# Shaping a minibinder for a Pseudomonas lipocalin-like protein

The target, a lipocalin-like domain-containing protein from Pseudomonas: MKRNLSLALIILAATLSGCATNKPVVDPSLVGSWKGQRDENGKCQFMSWKNQFNADGTFSITFFRDAKQTQKVQTEHGTWTATNGKSVLRTNGVAAPDVYTYKLTDADTVHYVNVEKGPSADCQEDYAFDEHRIRG

The starting design, a 73-residue minibinder: KTLTEIYEELFKKAIEAGDIKALDEVFEKLKPYTNYLFEQRYEQIRKKVEKGEVTKKDVKNFLAFFVRFMASQ

The two are predicted to dock like this:
């Protein structure tokens, strides 16, 4: 990313402000698109999602009400790091990180266990889930 | 104050006072913009307010969720 903007688009510079210092540590085997879900367990409602983990340390996630992922709820964005079986997600507008341990069972399947969440998390109970890679 | 900070304070006041009418009035101003997650979290806190069972943790969790919801808009 170029720091020197030739036009008076300071607004664009503000939108790109997150790229100036350290390259985030990501696990290349997690880069890509994935889908997951949390089944209803009596204390937390069903939800499914599609997420995108980018090599540049950004992510997005879209939540759905249904397992077929046709009823969109909201999309969130943030930054992530992942190394040595631990992943940290920092969602925009969320003060506390979401932290997981992760284990790939193969190139297209990963198991997550939540080990830290903040007060804004939709589910305040312990949870674990699998994600499955979406290949084009 | 931002719009998020204004509504955050209105929700906090209504919940801590146990004032279900004030709480519903705040929610109604946002209702055209809510989604499934927000409506579920609102109903959960609303039930606790009705029952007089709100804890400090409940307030903290709801307000943090609200800030997150607004940031996703």
């Amino acid at each position: 990313m170029k720091r020197n903007l030739s036009l008076a688009l300071i607004i664009l510079a503000a939108t790109l402000s997150g790229c100036a210092t350290n390259k985030p540590v990501v696990d290349p085997s997690l880069v890509g698109s994935w889908k997951g879900q949390r089944d209803e367990n009596g204390k937390c409602q069903f939800m499914s999602w599609k997420n995108q983990f980018n090599a540049d340390g950004t992510f997005s996630i879209t939540f759905f009400r249904d397992a077929k992922q046709t009823q969109k709820v909201q999309t969130e964005h943030g930054t992530w790091t992942a190394t040595n079986g631990k992943s940290v997600l920092r969602t925009n507008g969320v003060a506390a990180p979401d932290v997981y341990t992760y284990k790939l069972t193969d190139a297209d399947t990963v198991h997550y266990v939540n080990v830290e969440k903040g007060p804004s998390a939709d589910c305040q109970e312990d949870y674990a889930f699998d994600e499955h890679r979406i290949r084009g | 104050k931002t719009l998020t900070e204004i509504y955050e304070e209105l929700f906090k006041k209504a919940i801590e006072a146990g004032d279900i009418k004030a709480l519903d009035e705040v929610f109604e101003k946002l209702k055209p913009y809510t989604n499934y997650l927000f409506e579920q979290r609102y109903e959960q806190i609303r039930k606790k307010v009705e029952k007089g069972e709100v804890t400090k943790k409940d307030v903290k969790n709801f307000l943090a969720f609200f800030v997150r919801f607004m940031a996703s808009q």

The site combines target strand residues, including Val73, Gln74 and Glu76, with loops carrying Gln45, Arg65, Val94 and Pro119 to Asp122. The binder meets it with helices 3 and 4 and the loop residue Asn35. All structures and effects on binding here come from computation, not experiment.

## The two helices and the adjoining loop

What does R41K+F65Y do? Binder Arg41 hydrogen-bonds to the backbone of target Ala121, while Phe65 only grazes target Ser120.

Result: The mutant comes out ahead in the prediction and becomes the best design so far. Lys41 packs against target Asp122 and bonds to its backbone, Tyr65 brushes target Gln74 and Ser120, and binder Ser72 now meets Gln74. Lysine may fit this loop better, but neither substitution is tested alone.

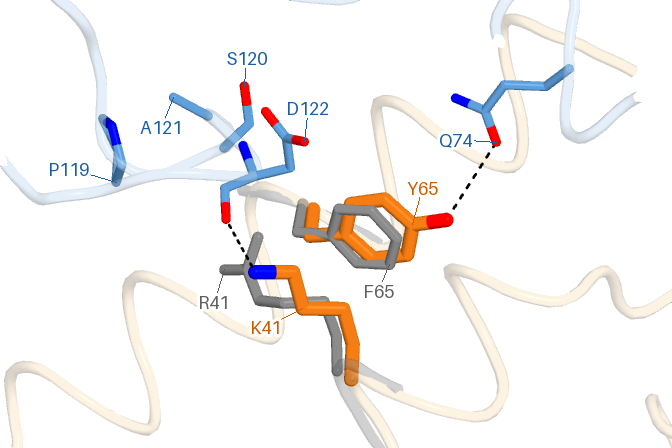
R41K+F65Y near target Gln74, Ser120 and Asp122, with old side chains gray, new ones orange and target residues blue. These views use one predicted model apiece and draw its polar contacts as dashes; the discussion ignores those that don't recur across predictions.

How does K41G+R68V fare? Binder Lys41 holds target Asp122. Arg68 forms a salt bridge with target Glu76, hydrogen-bonds to Ser120 and lies against Val94.

Result: Predicted affinity is far lower, and the pair is dropped. Gly41 has no stable partner, Val68 merely touches Glu76, and binder Asn35 loses its backbone bond to target Val73. Losing the charge pair probably contributes, as may placing flexible glycine in a helix.

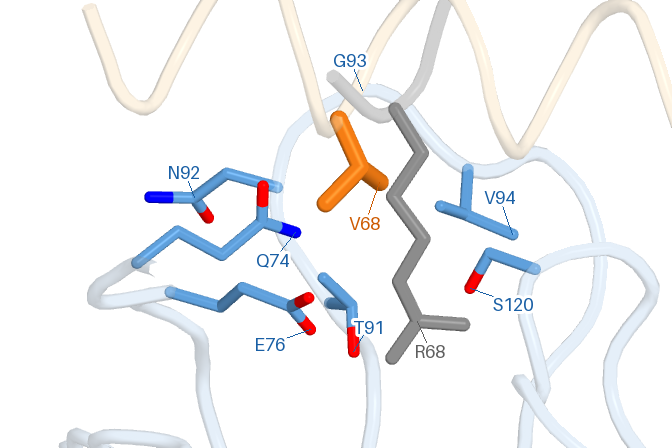
R68V beside target Glu76, Val94 and Ser120.

What follows from N35S+A64G? Binder Asn35 hydrogen-bonds to target Gln74 and the Val73 backbone, and Ala64 rests on target Pro119 and Ser120.

Result: This is a much poorer predicted binder and is not kept. It cannot be placed reliably on the target, so its contacts are unknown. Serine may be too short to make both bonds, and glycine may loosen helix 4.

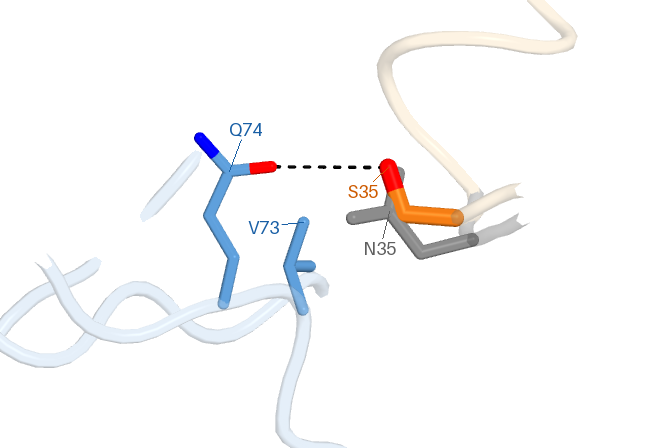
N35S beside target Val73 and Gln74.

What about Q40N+N61S? Binder Gln40 skims target Gln45, and Asn61 sits against target Pro119.

Result: The pair is predicted to weaken binding and is discarded. Yet Asn40 packs against Gln45, Ser61 bonds to the Pro119 backbone, and binder Leu37 reaches target Met47. These contacts do not explain the loss.

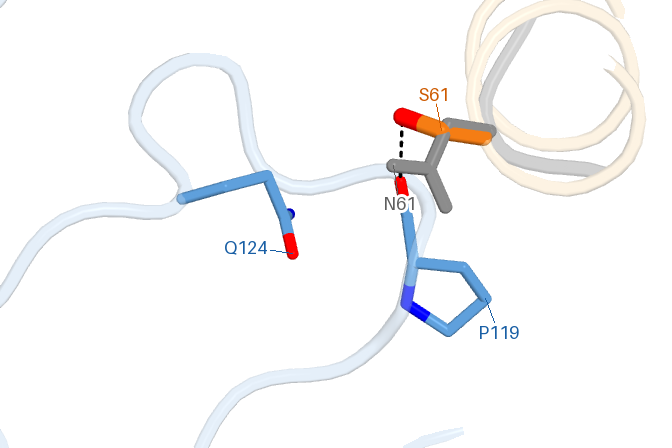
N61S near target Pro119 and Gln124.

How does Y36F+A71L compare? Binder Tyr36 lies against target Arg65 and Val73, while Ala71 hardly reaches target Asn92 and Gly93.

Result: It falls behind the best design so far in the prediction. Phe36 keeps Arg65 but trades Val73 for target Gln45, Leu71 meets Gly93, and binder Arg68 gains a salt bridge to target Asp98. The tyrosine hydroxyl may matter, or leucine may suit the loop poorly.

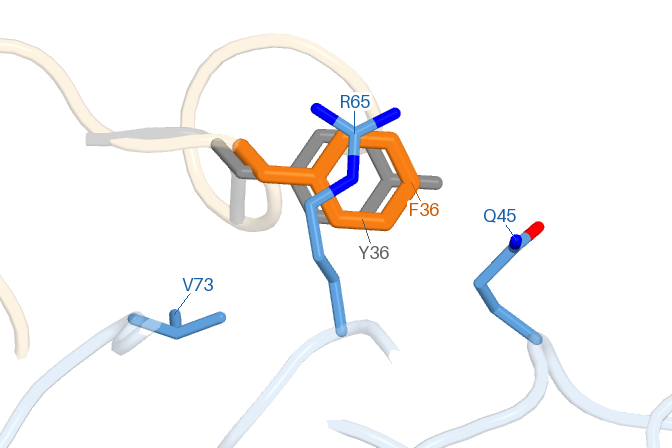
Y36F among target Gln45, Arg65 and Val73.

What happens with L37P+R68T? Binder Leu37 touches target Asp122, and Arg68 engages target Glu76, Val94 and Ser120.

Result: Predicted affinity drops sharply, and neither substitution is kept. No dependable bound arrangement emerges. Proline may distort helix 3, and threonine offers neither the reach nor the charge of arginine.

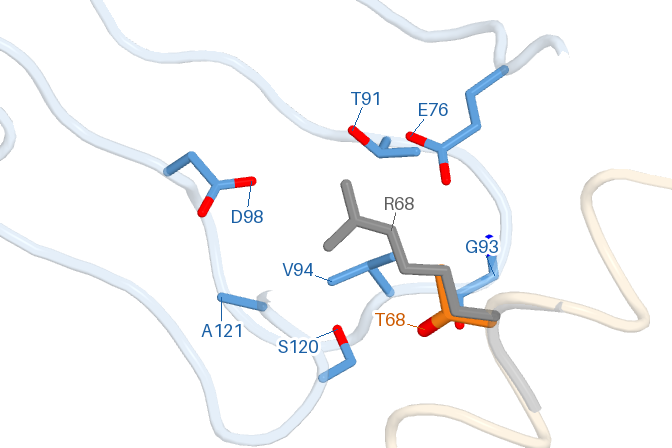
R68T, laid onto the earlier design's pose, near target Glu76, Val94 and Ser120.

## Around the target strand from Val73 to Glu76

What is the effect of N35Q+K41Q? Binder Asn35 and Lys41 bond to the target backbone at Val73 and Asp122, respectively.

Result: The mutant lands far behind in the prediction and is set aside. Gln41 preserves lysine's contacts, though not its charge. Gln35 still bonds to target Gln74 but misses the Val73 backbone, suggesting that an extra methylene misplaces the amide.

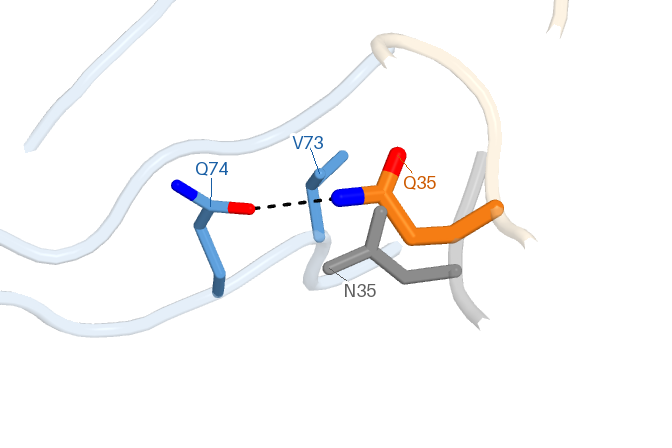
N35Q next to target Val73 and Gln74.

How does L37I+K60E do? Binder Leu37 contacts target Asp122, and Lys60 leans on target Pro119.

Result: It is a poorer predicted binder than the best design so far. Ile37 shifts to target Met47 and Val73, while Glu60 stays on Pro119. Leaving Asp122 may be costly, as may adding negative charge near a site with several acidic residues.

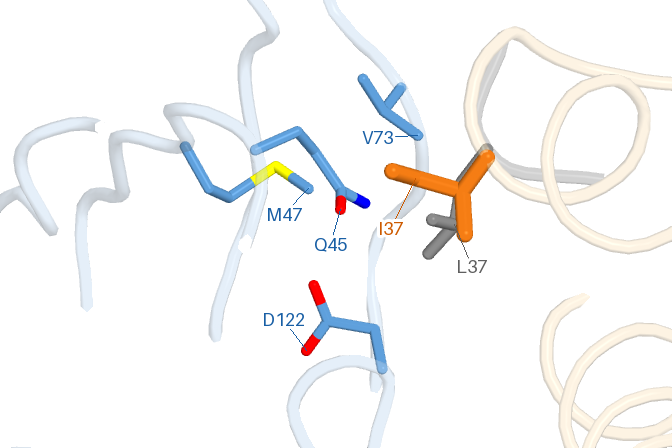
L37I with target Met47, Val73 and Asp122.

What comes of N35Y+K60M? Binder Asn35 bonds to target Val73 and Gln74, and Lys60 touches target Pro119.

Result: These substitutions are predicted to weaken binding greatly and are dropped. Met60 retains Pro119, but Tyr35 loses both hydrogen bonds and only brushes Val73. Like the serine and glutamine mutants, this suggests a need for asparagine's particular geometry.

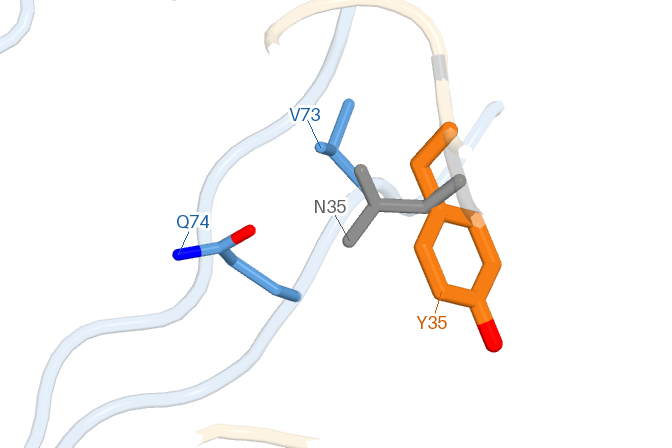
N35Y alongside target Val73 and Gln74.

Where does Y36S+S72I land? Binder Tyr36 covers target Arg65 and Val73, and Ser72 meets target Gln74.

Result: Predicted affinity is lower, so the best design so far stands. Ser36 keeps only Arg65, Ile72 moves to target Glu76, and binder Asn35 loses its backbone bond. The ring at 36 may help position its neighbor.

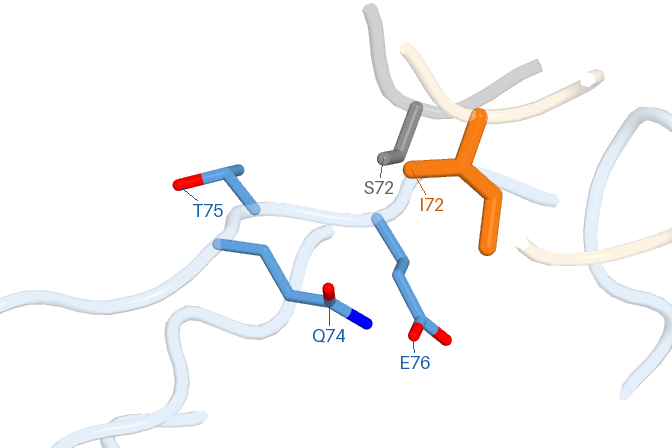
S72I along target Gln74, Thr75 and Glu76.

And Y36A+Y65F? Binder Tyr36 rests on target Arg65 and Val73, while binder Tyr65 lightly touches target Gln74 and Ser120.

Result: The mutant comes out behind in the prediction, and both tyrosines stay. Ala36 contacts only Arg65, and Phe65 just grazes Ser120. Lost ring packing at 36 is a plausible cause, though the reversal at 65 may contribute.

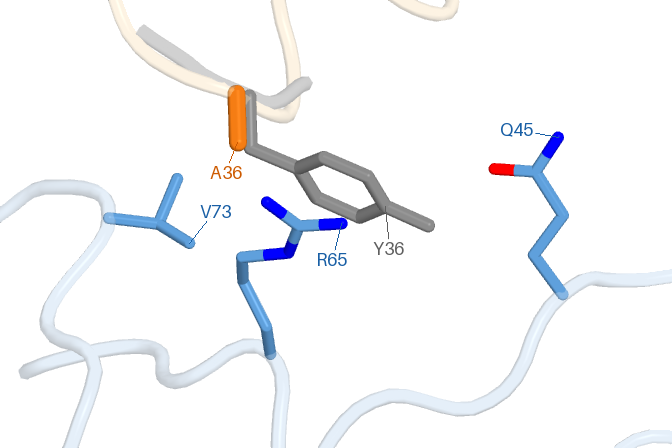
Y36A near target Gln45, Arg65 and Val73.

## The target's acidic residues and the Gln45 loop

What does Y36Q+R68L bring? Binder Tyr36 touches target Arg65 and Val73, and Arg68 pairs with target Glu76 and bonds to Ser120.

Result: A far poorer predicted binder results, and it is discarded. Its placement is too uncertain to assign contacts. Leucine cannot form a salt bridge, which probably compounds the loss of the ring.

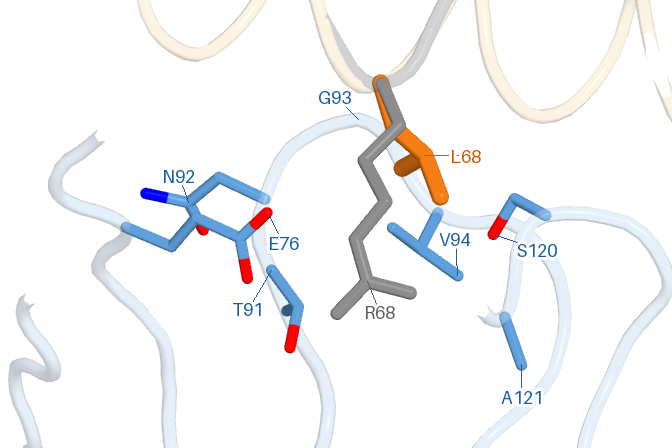
R68L, overlaid on the earlier design's pose, beside target Glu76, Val94 and Ser120.

How does L37M+Q40I fare? Binder Leu37 lies against target Asp122, and Gln40 scarcely reaches target Gln45.

Result: The pair is predicted to strengthen binding and is carried into the best design so far. Met37 keeps Asp122 while adding target Gln45 and Met47, and Ile40 settles against Gln45. Binder Asn61 now meets target Gln124, Tyr65 meets Asp122, and Arg68 adds a salt bridge to target Asp98. Flexible methionine may span the loops while isoleucine firms up the packing, but their shares cannot be separated.

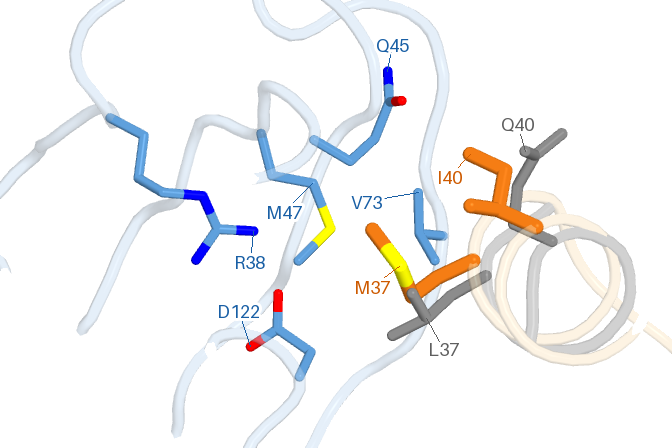
L37M+Q40I among target Gln45, Met47 and Asp122.

What about R68H+A71I? Binder Arg68 now bridges target Glu76 and Asp98, while Ala71 skims target Asn92 and Gly93.

Result: Predicted affinity is lower, and neither substitution is retained. His68 hydrogen-bonds to target Glu76 and Ser120 and keeps Val94, but the salt bridges are gone. Ile71 touches Gly93. Histidine's polar contacts may explain why this loss is milder than in the other mutants at 68.

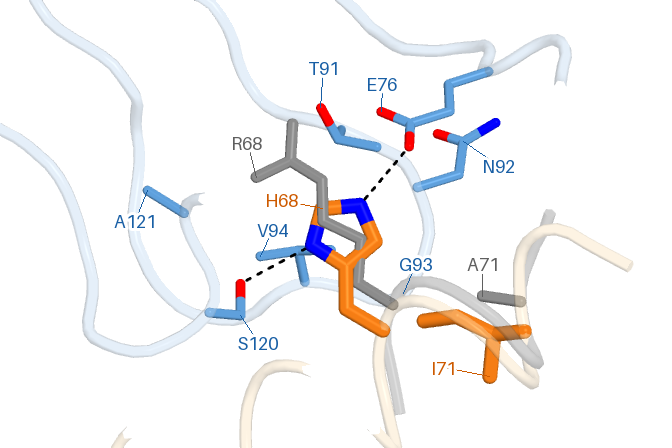
R68H+A71I near target Glu76, Gly93, Val94 and Ser120.

What happens with I40V+Y65M? Binder Ile40 packs against target Gln45, and Tyr65 against target Asp122.

Result: In the prediction, this mutant trails the best design so far. Both new side chains make only glancing contact, and binder Tyr36 loses a hydrogen bond it had been making to Gln45. Looser packing is the likely cost.

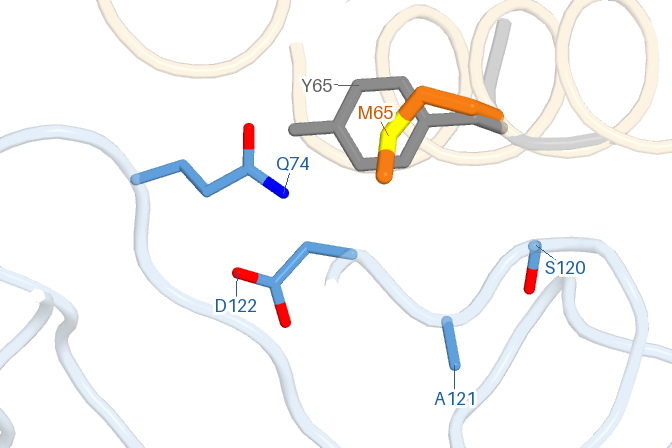
Y65M beside target Ser120 and Asp122.

How does Y36Q+S72L compare? Binder Tyr36 bonds to target Gln45 and covers Arg65 and Val73, while Ser72 touches target Gln74.

Result: Binding is predicted to weaken markedly, and the pair is dropped. Gln36 retains only Arg65, and Leu72 shifts to target Glu76. Binder Asn35 loses its backbone bond, and Met37 and Lys41 stop packing against target Asp122. The resemblance to Y36S+S72I suggests that changing these positions together unsettles the wider interface.

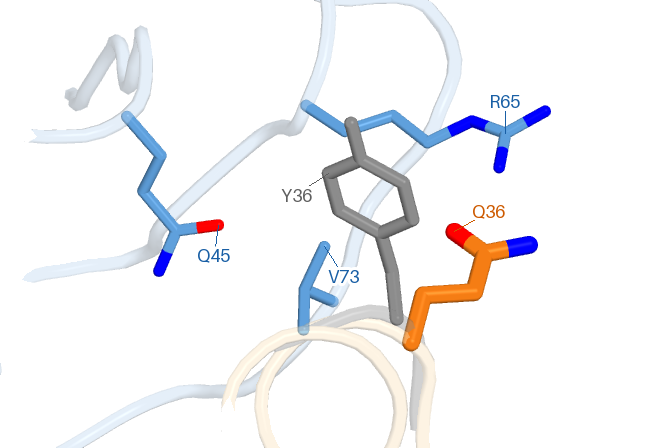
Y36Q with target Gln45, Arg65 and Val73.

## The whole interface

The best design overall carries R41K+F65Y and L37M+Q40I. It is a far better predicted binder than the start, with a confidently modelled interface.

Its sequence: KTLTEIYEELFKKAIEAGDIKALDEVFEKLKPYTNYMFEIKYEQIRKKVEKGEVTKKDVKNFLAYFVRFMASQ

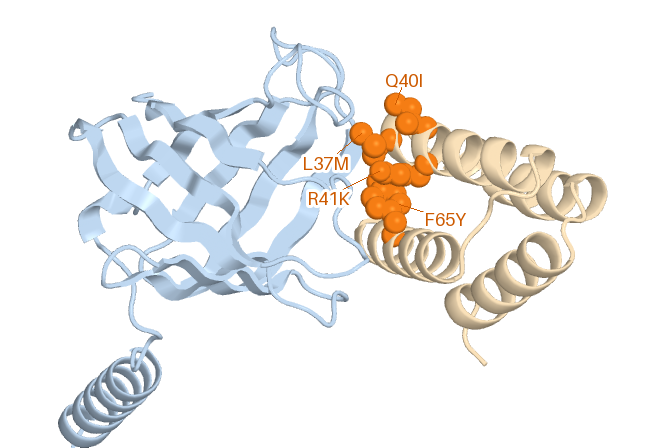
The final complex, with the target pale blue, the binder pale orange and side chains that differ from the start as orange spheres.

Because substitutions come in pairs, preferences at single positions remain inferences. The predictions favor two polar anchors on the binder: the short amide of Asn35 against target Val73 and Gln74, and the long, positive Arg68 reaching target Glu76 and Asp98. They also favor an aromatic Tyr36, a flexible Met37 and a hydrophobic Ile40 around target Gln45, with binder Lys41 and Tyr65 against target Asp122. Binder Lys60, Asn61 and Ala64 cover target Pro119.

The predictions argue against resizing Asn35, removing the charge at 68 or replacing Tyr36. More tentatively, they disfavor bulky hydrophobic residues at binder positions 71 and 72, and glycine or proline in the contacting helices.